A phenylalanine sits in a loop at the heart of this binding site, flanked by glycines and serines, with a tyrosine and two leucines nearby. The target is a DUF3060 domain-containing protein from Mycobacteriaceae, and the binder is a nanobody. All structures and outcomes here are computed, with no experimental test behind them.

Target sequence: MSRKAWGTALLAGLLTVPFTVAAPNAAAINDDTHIVGTGITQTLDCHNGTLLVNGSGNTITAFGTCWAVTVQGSSNTVIADTIVNDVTAYGFNQTVIFHNGDPALIDVGRQLGLGNRLAKIP

Starting nanobody: EVQLVESGGGLVQPGRSLTLSCAASGFTFSGYINGWYRQAPGKQRELVAAIDGGYTNYADSVKGRFTISRDNAKNSIYLQMNSLRPEDTALYYCAALDYDPPGKAYWGQGTQVTVSS

Predicted structure:
Amino acid sequence: MSRKAWGTALLAGLLTVPFTVAAPNAAAINDDTHIVGTGITQTLDCHNGTLLVNGSGNTITAFGTCWAVTVQGSSNTVIADTIVNDVTAYGFNQTVIFHNGDPALIDVGRQLGLGNRLAKIP
Amino acid sequence: EVQLVESGGGLVQPGRSLTLSCAASGFTFSGYINGWYRQAPGKQRELVAAIDGGYTNYADSVKGRFTISRDNAKNSIYLQMNSLRPEDTALYYCAALDYDPPGKAYWGQGTQVTVSS
Repeated sequence: MSRKAWGTALLAGLLTVPFTVAAPNAAAINDDTHIVGTGITQTLDCHNGTLLVNGSGNTITAFGTCWAVTVQGSSNTVIADTIVNDVTAYGFNQTVIFHNGDPALIDVGRQLGLGNRLAKIP
Repeated sequence: EVQLVESGGGLVQPGRSLTLSCAASGFTFSGYINGWYRQAPGKQRELVAAIDGGYTNYADSVKGRFTISRDNAKNSIYLQMNSLRPEDTALYYCAALDYDPPGKAYWGQGTQVTVSS
């Protein structure tokens, strides 16, 4: 049940962020990039979208700006430049490191006794 | 219906070995992160070992002594426990950890391992 009257005057507040958007945060500006597999090594640009890595042993280098990064599985590594909204990990032995941004860091694997490394690096 | 059935527990002397098995029905193990947890009397349940896509993770207290494995054809996981110690005494649970949606876990009823002279 949506209690939020999205698209009201709050859209005018978007100018307080260096991120300039002519339209509200719609699905088109959060296009997902899906990496699904085992042992994939890839360099990509998130294009302000969400990077989803599902599988095992994948290594992704993400330049540009990612809205969010989600890793699901085991031993996945994401090296990102900028992450804005969140980093979320489900599983174990996964690493998401990034240079810029102040995303929420959500390690569900830690809550299950597993463990991941989610960190901003200089 | 989803079921996880553990077997292979028992009473063993310190320094001996034991193999636990867990068979899954109602779903396919390889679609989940699989694990063994244990709970000793008066303690909280703790992770012993996890396996996903050929990758493994172990609690520090069991590294080098325990080995988790998965047989996809039998829809089963195993825990090989070597060099058993009295502190390994616990009820051992098989788990399947769902990450789509995340945070959900399926548990077996447990199999008792007792290590004593």

Numbering is sequential along each chain, without an antibody scheme. Each step mutates the nanobody and is compared with the current lead, initially the starting design.

## Step 1: Reversing a charge

Problem: What happens on changing aspartate 52 to arginine, in CDR2?

Solution: The mutation is predicted to be very damaging. Asp52 hydrogen-bonds to target Ser74 and rests against target Phe92, whereas the variant cannot be placed reliably. Arginine's length or charge may be unsuitable here.

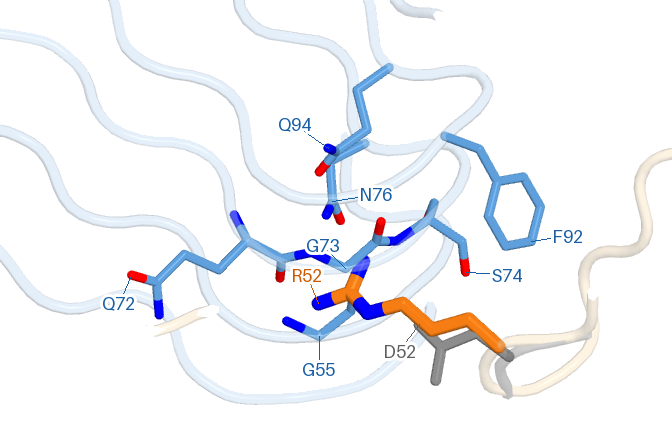
Aspartate 52 (gray) to arginine (orange), overlaid on the earlier pose near target Ser74 and Phe92 (blue). Only one of the repeated predictions is pictured each time, with dashes for its possible hydrogen bonds; the text follows the consensus of the predictions, so the two can differ.

## Step 2: A longer reach

Problem: How does asparagine 57 to lysine, also in CDR2, fare?

Solution: It comes out ahead in the prediction and becomes the current lead. Lys57 keeps the contact with target Phe92, reaches target Leu114 and hydrogen-bonds to that residue's backbone. Its long, amine-tipped chain plausibly serves both packing and bonding.

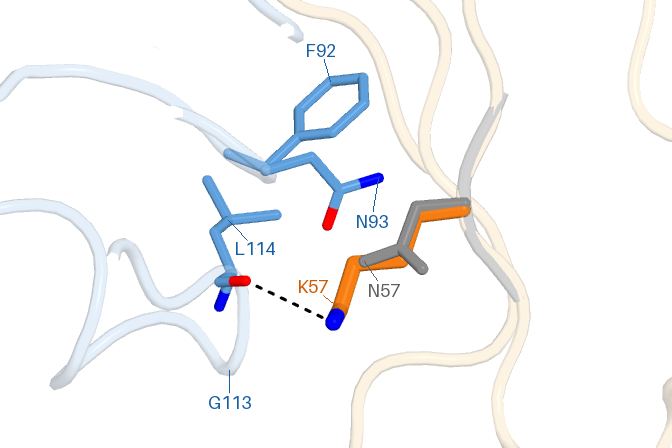
Asparagine 57 to lysine, beside target Phe92 and Leu114.

## Step 3: A CDR1 ring

Problem: Does tyrosine 32 to phenylalanine make a difference?

Solution: The calculation finds it neutral, and Tyr32 stays. Tyrosine has no consistent partner, while Phe32 meets target Lys4 and binder Tyr99 picks up target Arg3. These extra contacts bring no evident benefit.

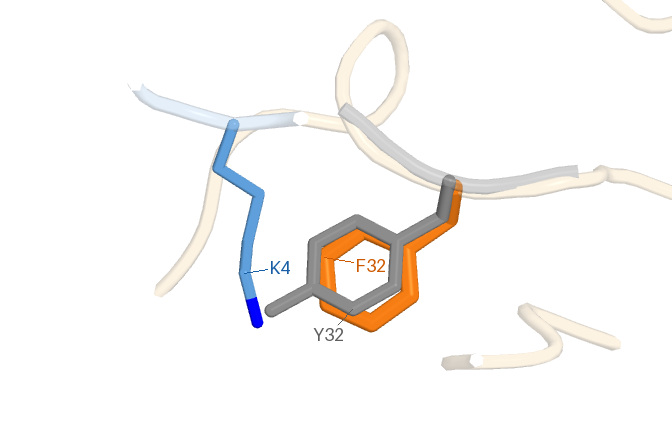
Tyrosine 32 to phenylalanine, beside target Lys4.

## Step 4: Two loops together

Problem: What about aspartate 52 to phenylalanine with leucine 97 to valine, in CDR3?

Solution: The calculation strongly disfavors the pair. The nanobody shifts, and position 52 trades hydrogen bonds to target Ser56 and Ser74 for packing around target Tyr90. Val97 loses target Leu114 and meets Gly109 instead. This step alone cannot apportion the blame.

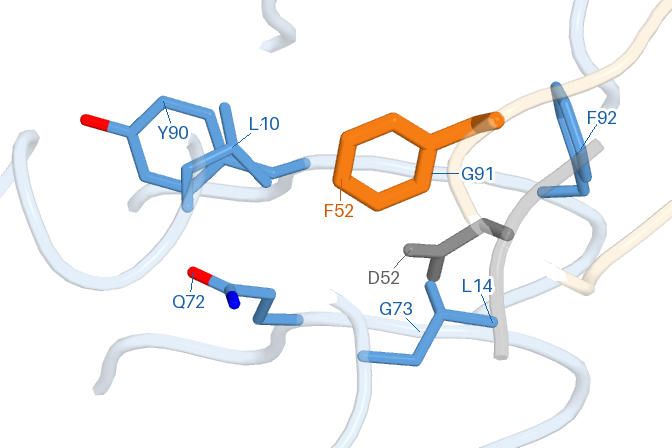
Aspartate 52 to phenylalanine, near target Tyr90 and Phe92.

## Step 5: A branched side chain

Problem: How does CDR2 respond to alanine 50 to isoleucine?

Solution: The result is computed to be unfavorable. Both residues touch target Phe92, but binder Asp52 loses a hydrogen bond to target Ser74's backbone. Despite contacts gained elsewhere, the added bulk may disturb the loop's fit.

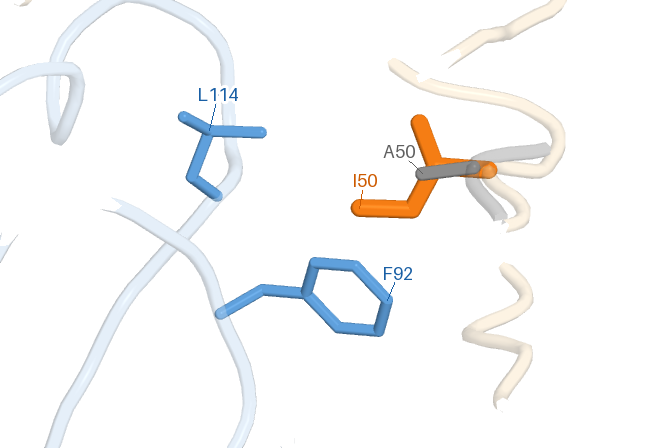
Alanine 50 to isoleucine, near target Phe92 and Leu114.

## Step 6: Two aspartates

Problem: What if aspartate 52 to phenylalanine accompanies aspartate 98 to serine?

Solution: The calculation favors this pair, and both join Lys57 in the current lead. In a shifted pose, Phe52 lies against target Gly55, Gly73, Ser74 and Phe92, keeping its backbone hydrogen bond to Ser74. Glycines expose flat backbone that may suit a ring. CDR3 position 98 has no consistent contact either way, but neither mutation can be credited alone.

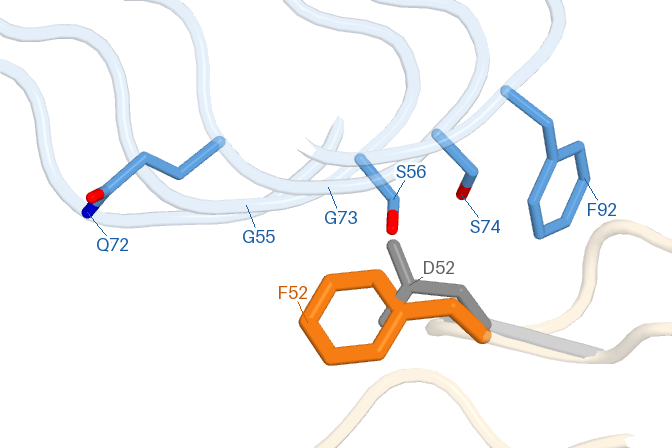
Aspartate 52 to phenylalanine, among target Gly55, Gly73, Ser74 and Phe92.

## Step 7: Larger residues

Problem: What follows from isoleucine 33 to tyrosine in CDR1 and proline 102 to isoleucine in CDR3?

Solution: The variant falls far behind in the prediction, with no trustworthy pose. Ile33 normally sits on target Gly91 and Phe92, and Pro102 on target Tyr90. Crowding by tyrosine or losing proline's rigidity could be responsible.

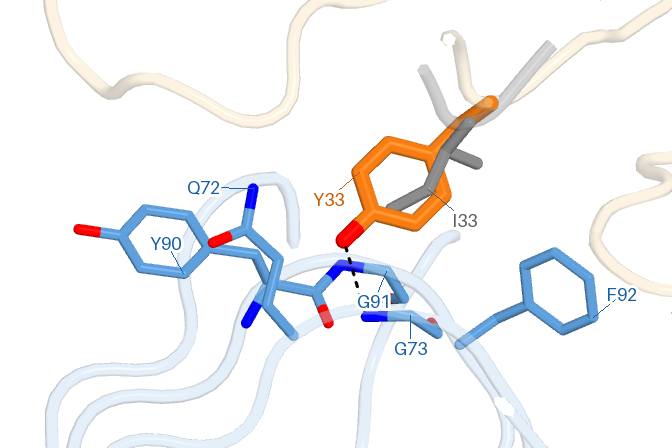
Isoleucine 33 to tyrosine, near target Gly91 and Phe92.

## Step 8: More polarity

Problem: How do tyrosine 55 to serine and leucine 97 to glutamate fare together?

Solution: They are inferior by the score. In CDR2, Ser55 hydrogen-bonds to target Ser74 and Ser75 but covers less surface than the ring. Glu97 only grazes target Leu114, and the shifted binder loses the bond from its Tyr37 to target Leu112. The new polar contacts probably fail to repay the lost packing.

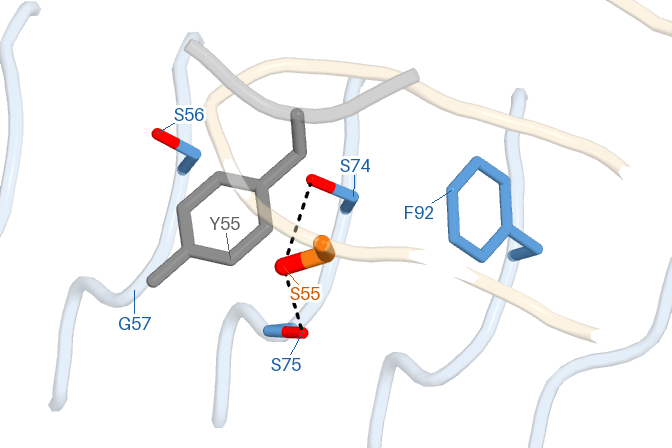
Tyrosine 55 to serine, near target Ser74, Ser75 and Phe92.

## Step 9: A CDR2 glycine

Problem: What does glycine 53 to arginine do?

Solution: It is predicted to be damaging. Gly53 skims target Ser56 and Ser74, and Arg53 merely brushes target Asn54 and Gln72. The pose moves, taking binder Phe52 off target Gly73. The loop may depend on glycine's small size or flexibility.

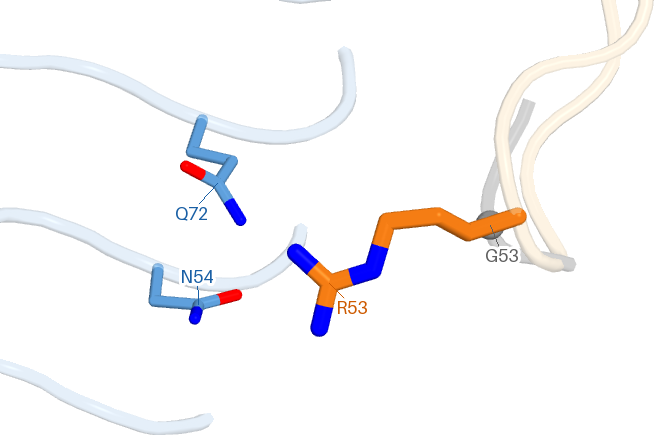
Glycine 53 to arginine, near target Asn54 and Gln72.

## Step 10: One carbon fewer

Problem: What happens with leucine 97 to valine alone?

Solution: It is computed to be strongly unfavorable. As in step 4, Val97 contacts target Gly109 and Leu112 instead of Leu114, and binder Phe52 slides toward target Tyr90. This suggests that leucine's reach sets the pose, and that valine drove the earlier loss.

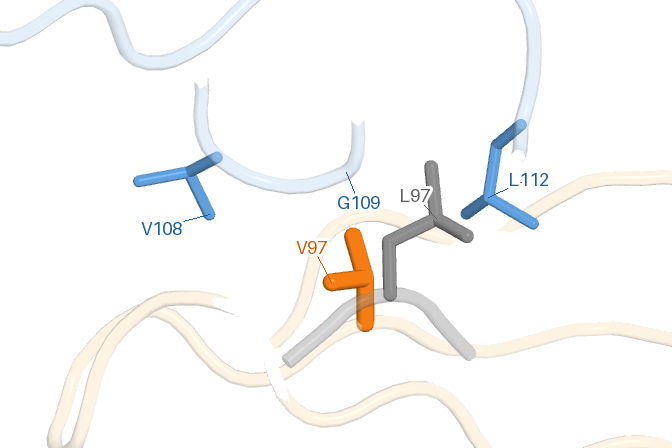
Leucine 97 to valine, near target Gly109 and Leu112.

## Step 11: Adding a hydroxyl

Problem: Does phenylalanine 52 to tyrosine change anything?

Solution: It is predicted to be tolerated, without gain, so Phe52 stays. Tyrosine preserves the contacts with target Gly73, Ser74 and Phe92, suggesting that the shared ring does the work.

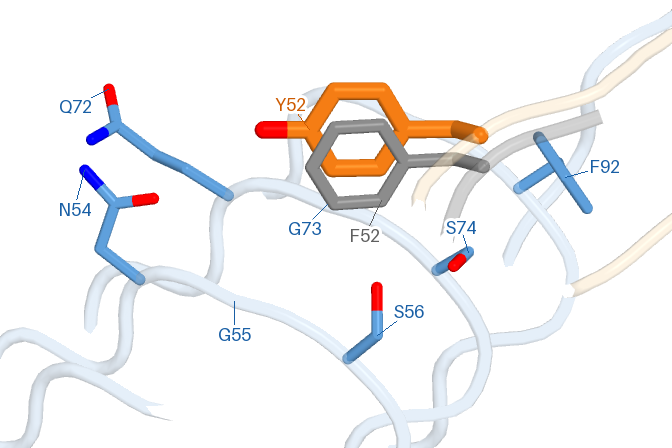
Phenylalanine 52 to tyrosine, beside target Gly73, Ser74 and Phe92.

## Step 12: Neighbors in CDR2

Problem: What comes of threonine 56 to leucine plus lysine 57 to histidine?

Solution: The pair is far inferior by the score and yields no dependable pose. In the current lead, Thr56 hardly reaches the target, while Lys57 lies on target Phe92 and bonds to the backbone of target Gly113. Histidine may be too short for that job, though Leu56 could also contribute.

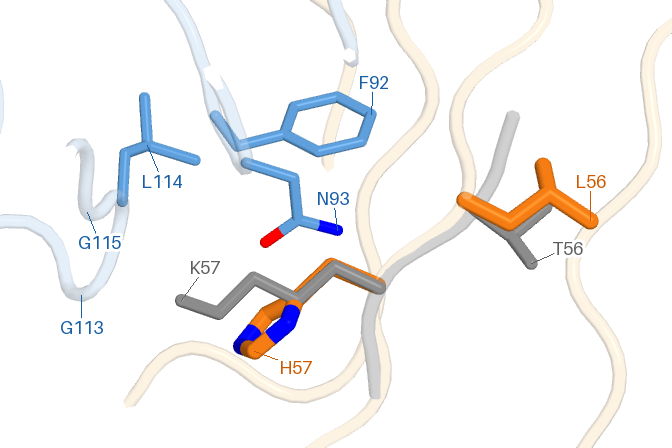
Threonine 56 to leucine and lysine 57 to histidine, overlaid on the earlier pose near target Phe92 and Gly113.

## Step 13: Removing a hydroxyl

Problem: How does tyrosine 55 to phenylalanine compare?

Solution: The prediction puts them about level, and Tyr55 remains. Either ring covers target Ser56, Gly57, Ser75 and Phe92, so the hydroxyl appears dispensable.

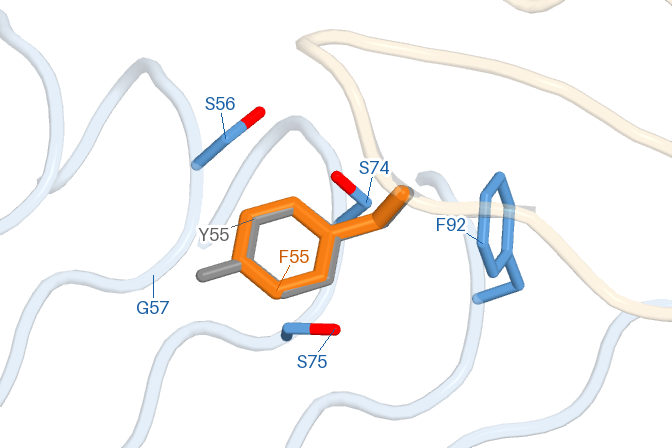
Tyrosine 55 to phenylalanine, near target Ser56, Ser75 and Phe92.

## Step 14: The base of CDR3

Problem: What is the effect of tyrosine 106 to glycine?

Solution: It is computed to be neutral and is not kept. The pose shifts, but neither residue consistently touches the target, which may explain the indifference.

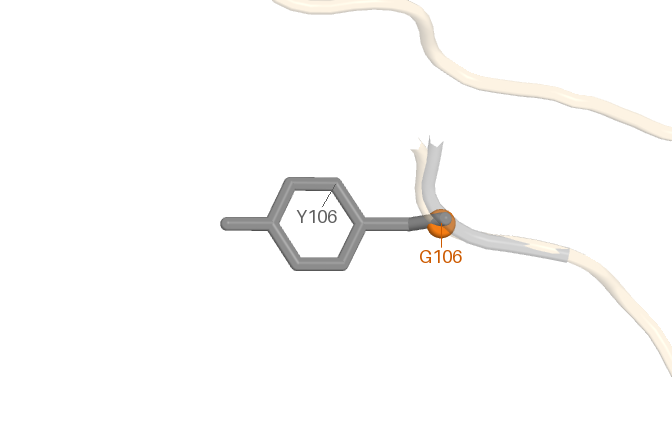
Tyrosine 106 to glycine, with no target residue close enough to draw.

## Step 15: Aromatic to aliphatic

Problem: What about tyrosine 99 to leucine, in CDR3?

Solution: The mutation is predicted to be advantageous and enters the current lead. Tyr99 rests against target Gln72 and Tyr90. Leu99 keeps the Tyr90 contact and hydrogen-bonds to Gln72 through its own backbone, perhaps because a smaller side chain lets the loop settle closer.

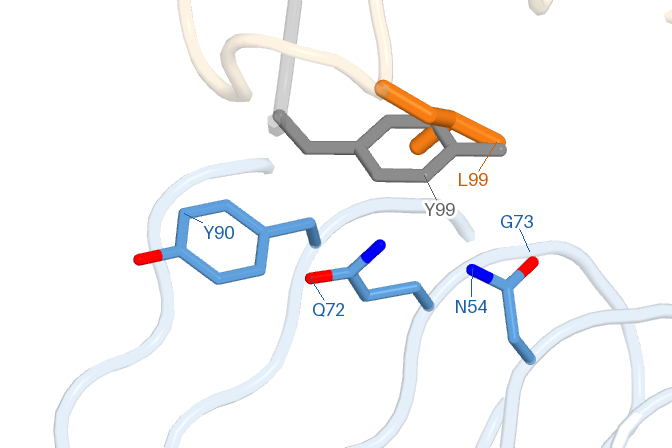
Tyrosine 99 to leucine, beside target Gln72 and Tyr90.

## Step 16: Two charges

Problem: How do glycine 31 to aspartate, in CDR1, and glycine 53 to arginine work together?

Solution: They come out behind in the prediction. Position 31 has no consistent contact before or after, and Arg53 now leans on target Ser56. The contacts do not explain the loss, although both variants carrying Arg53 are disfavored.

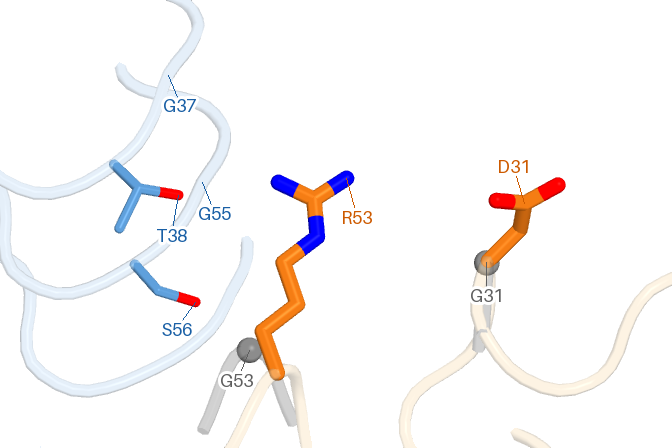
Glycine 31 to aspartate and glycine 53 to arginine, with target Gly37, Thr38, Gly55 and Ser56.

## What this target wants

The best design carries Phe52, Lys57, Ser98 and Leu99, and is far superior to the start by the score.

Final nanobody: EVQLVESGGGLVQPGRSLTLSCAASGFTFSGYINGWYRQAPGKQRELVAAIFGGYTKYADSVKGRFTISRDNAKNSIYLQMNSLRPEDTALYYCAALSLDPPGKAYWGQGTQVTVSS

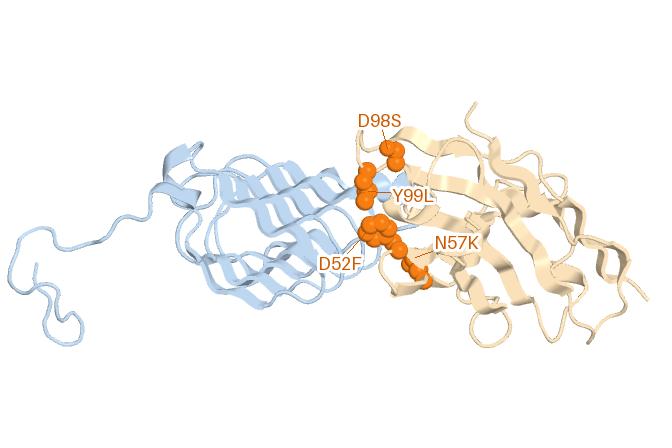
The final complex, with the target pale blue, the nanobody pale orange and mutated side chains as orange spheres.

The predictions favor surrounding target Phe92 with binder Ile33, a small Ala50, aromatic rings at 52 and 55, and a long Lys57 that reaches the target's backbone. Phenylalanine or tyrosine serves at either ring position, although the gain at 52 appears only alongside Ser98.

In CDR3, they favor Leu97 against target Leu112 and Leu114, with binder Leu99 and Pro102 against target Tyr90. The nanobody's framework residues Tyr37, Leu47 and Trp107 complete the modelled interface around target Leu112 and Gly113.

The calculations argue against arginine at binder position 52 or 53, isoleucine at 50 and valine at 97. They also disfavor Tyr33 with Ile102, Ser55 with Glu97, and Leu56 with His57, each tried only as a pair. Overall, they favor closely fitted nonpolar packing supported by backbone hydrogen bonds.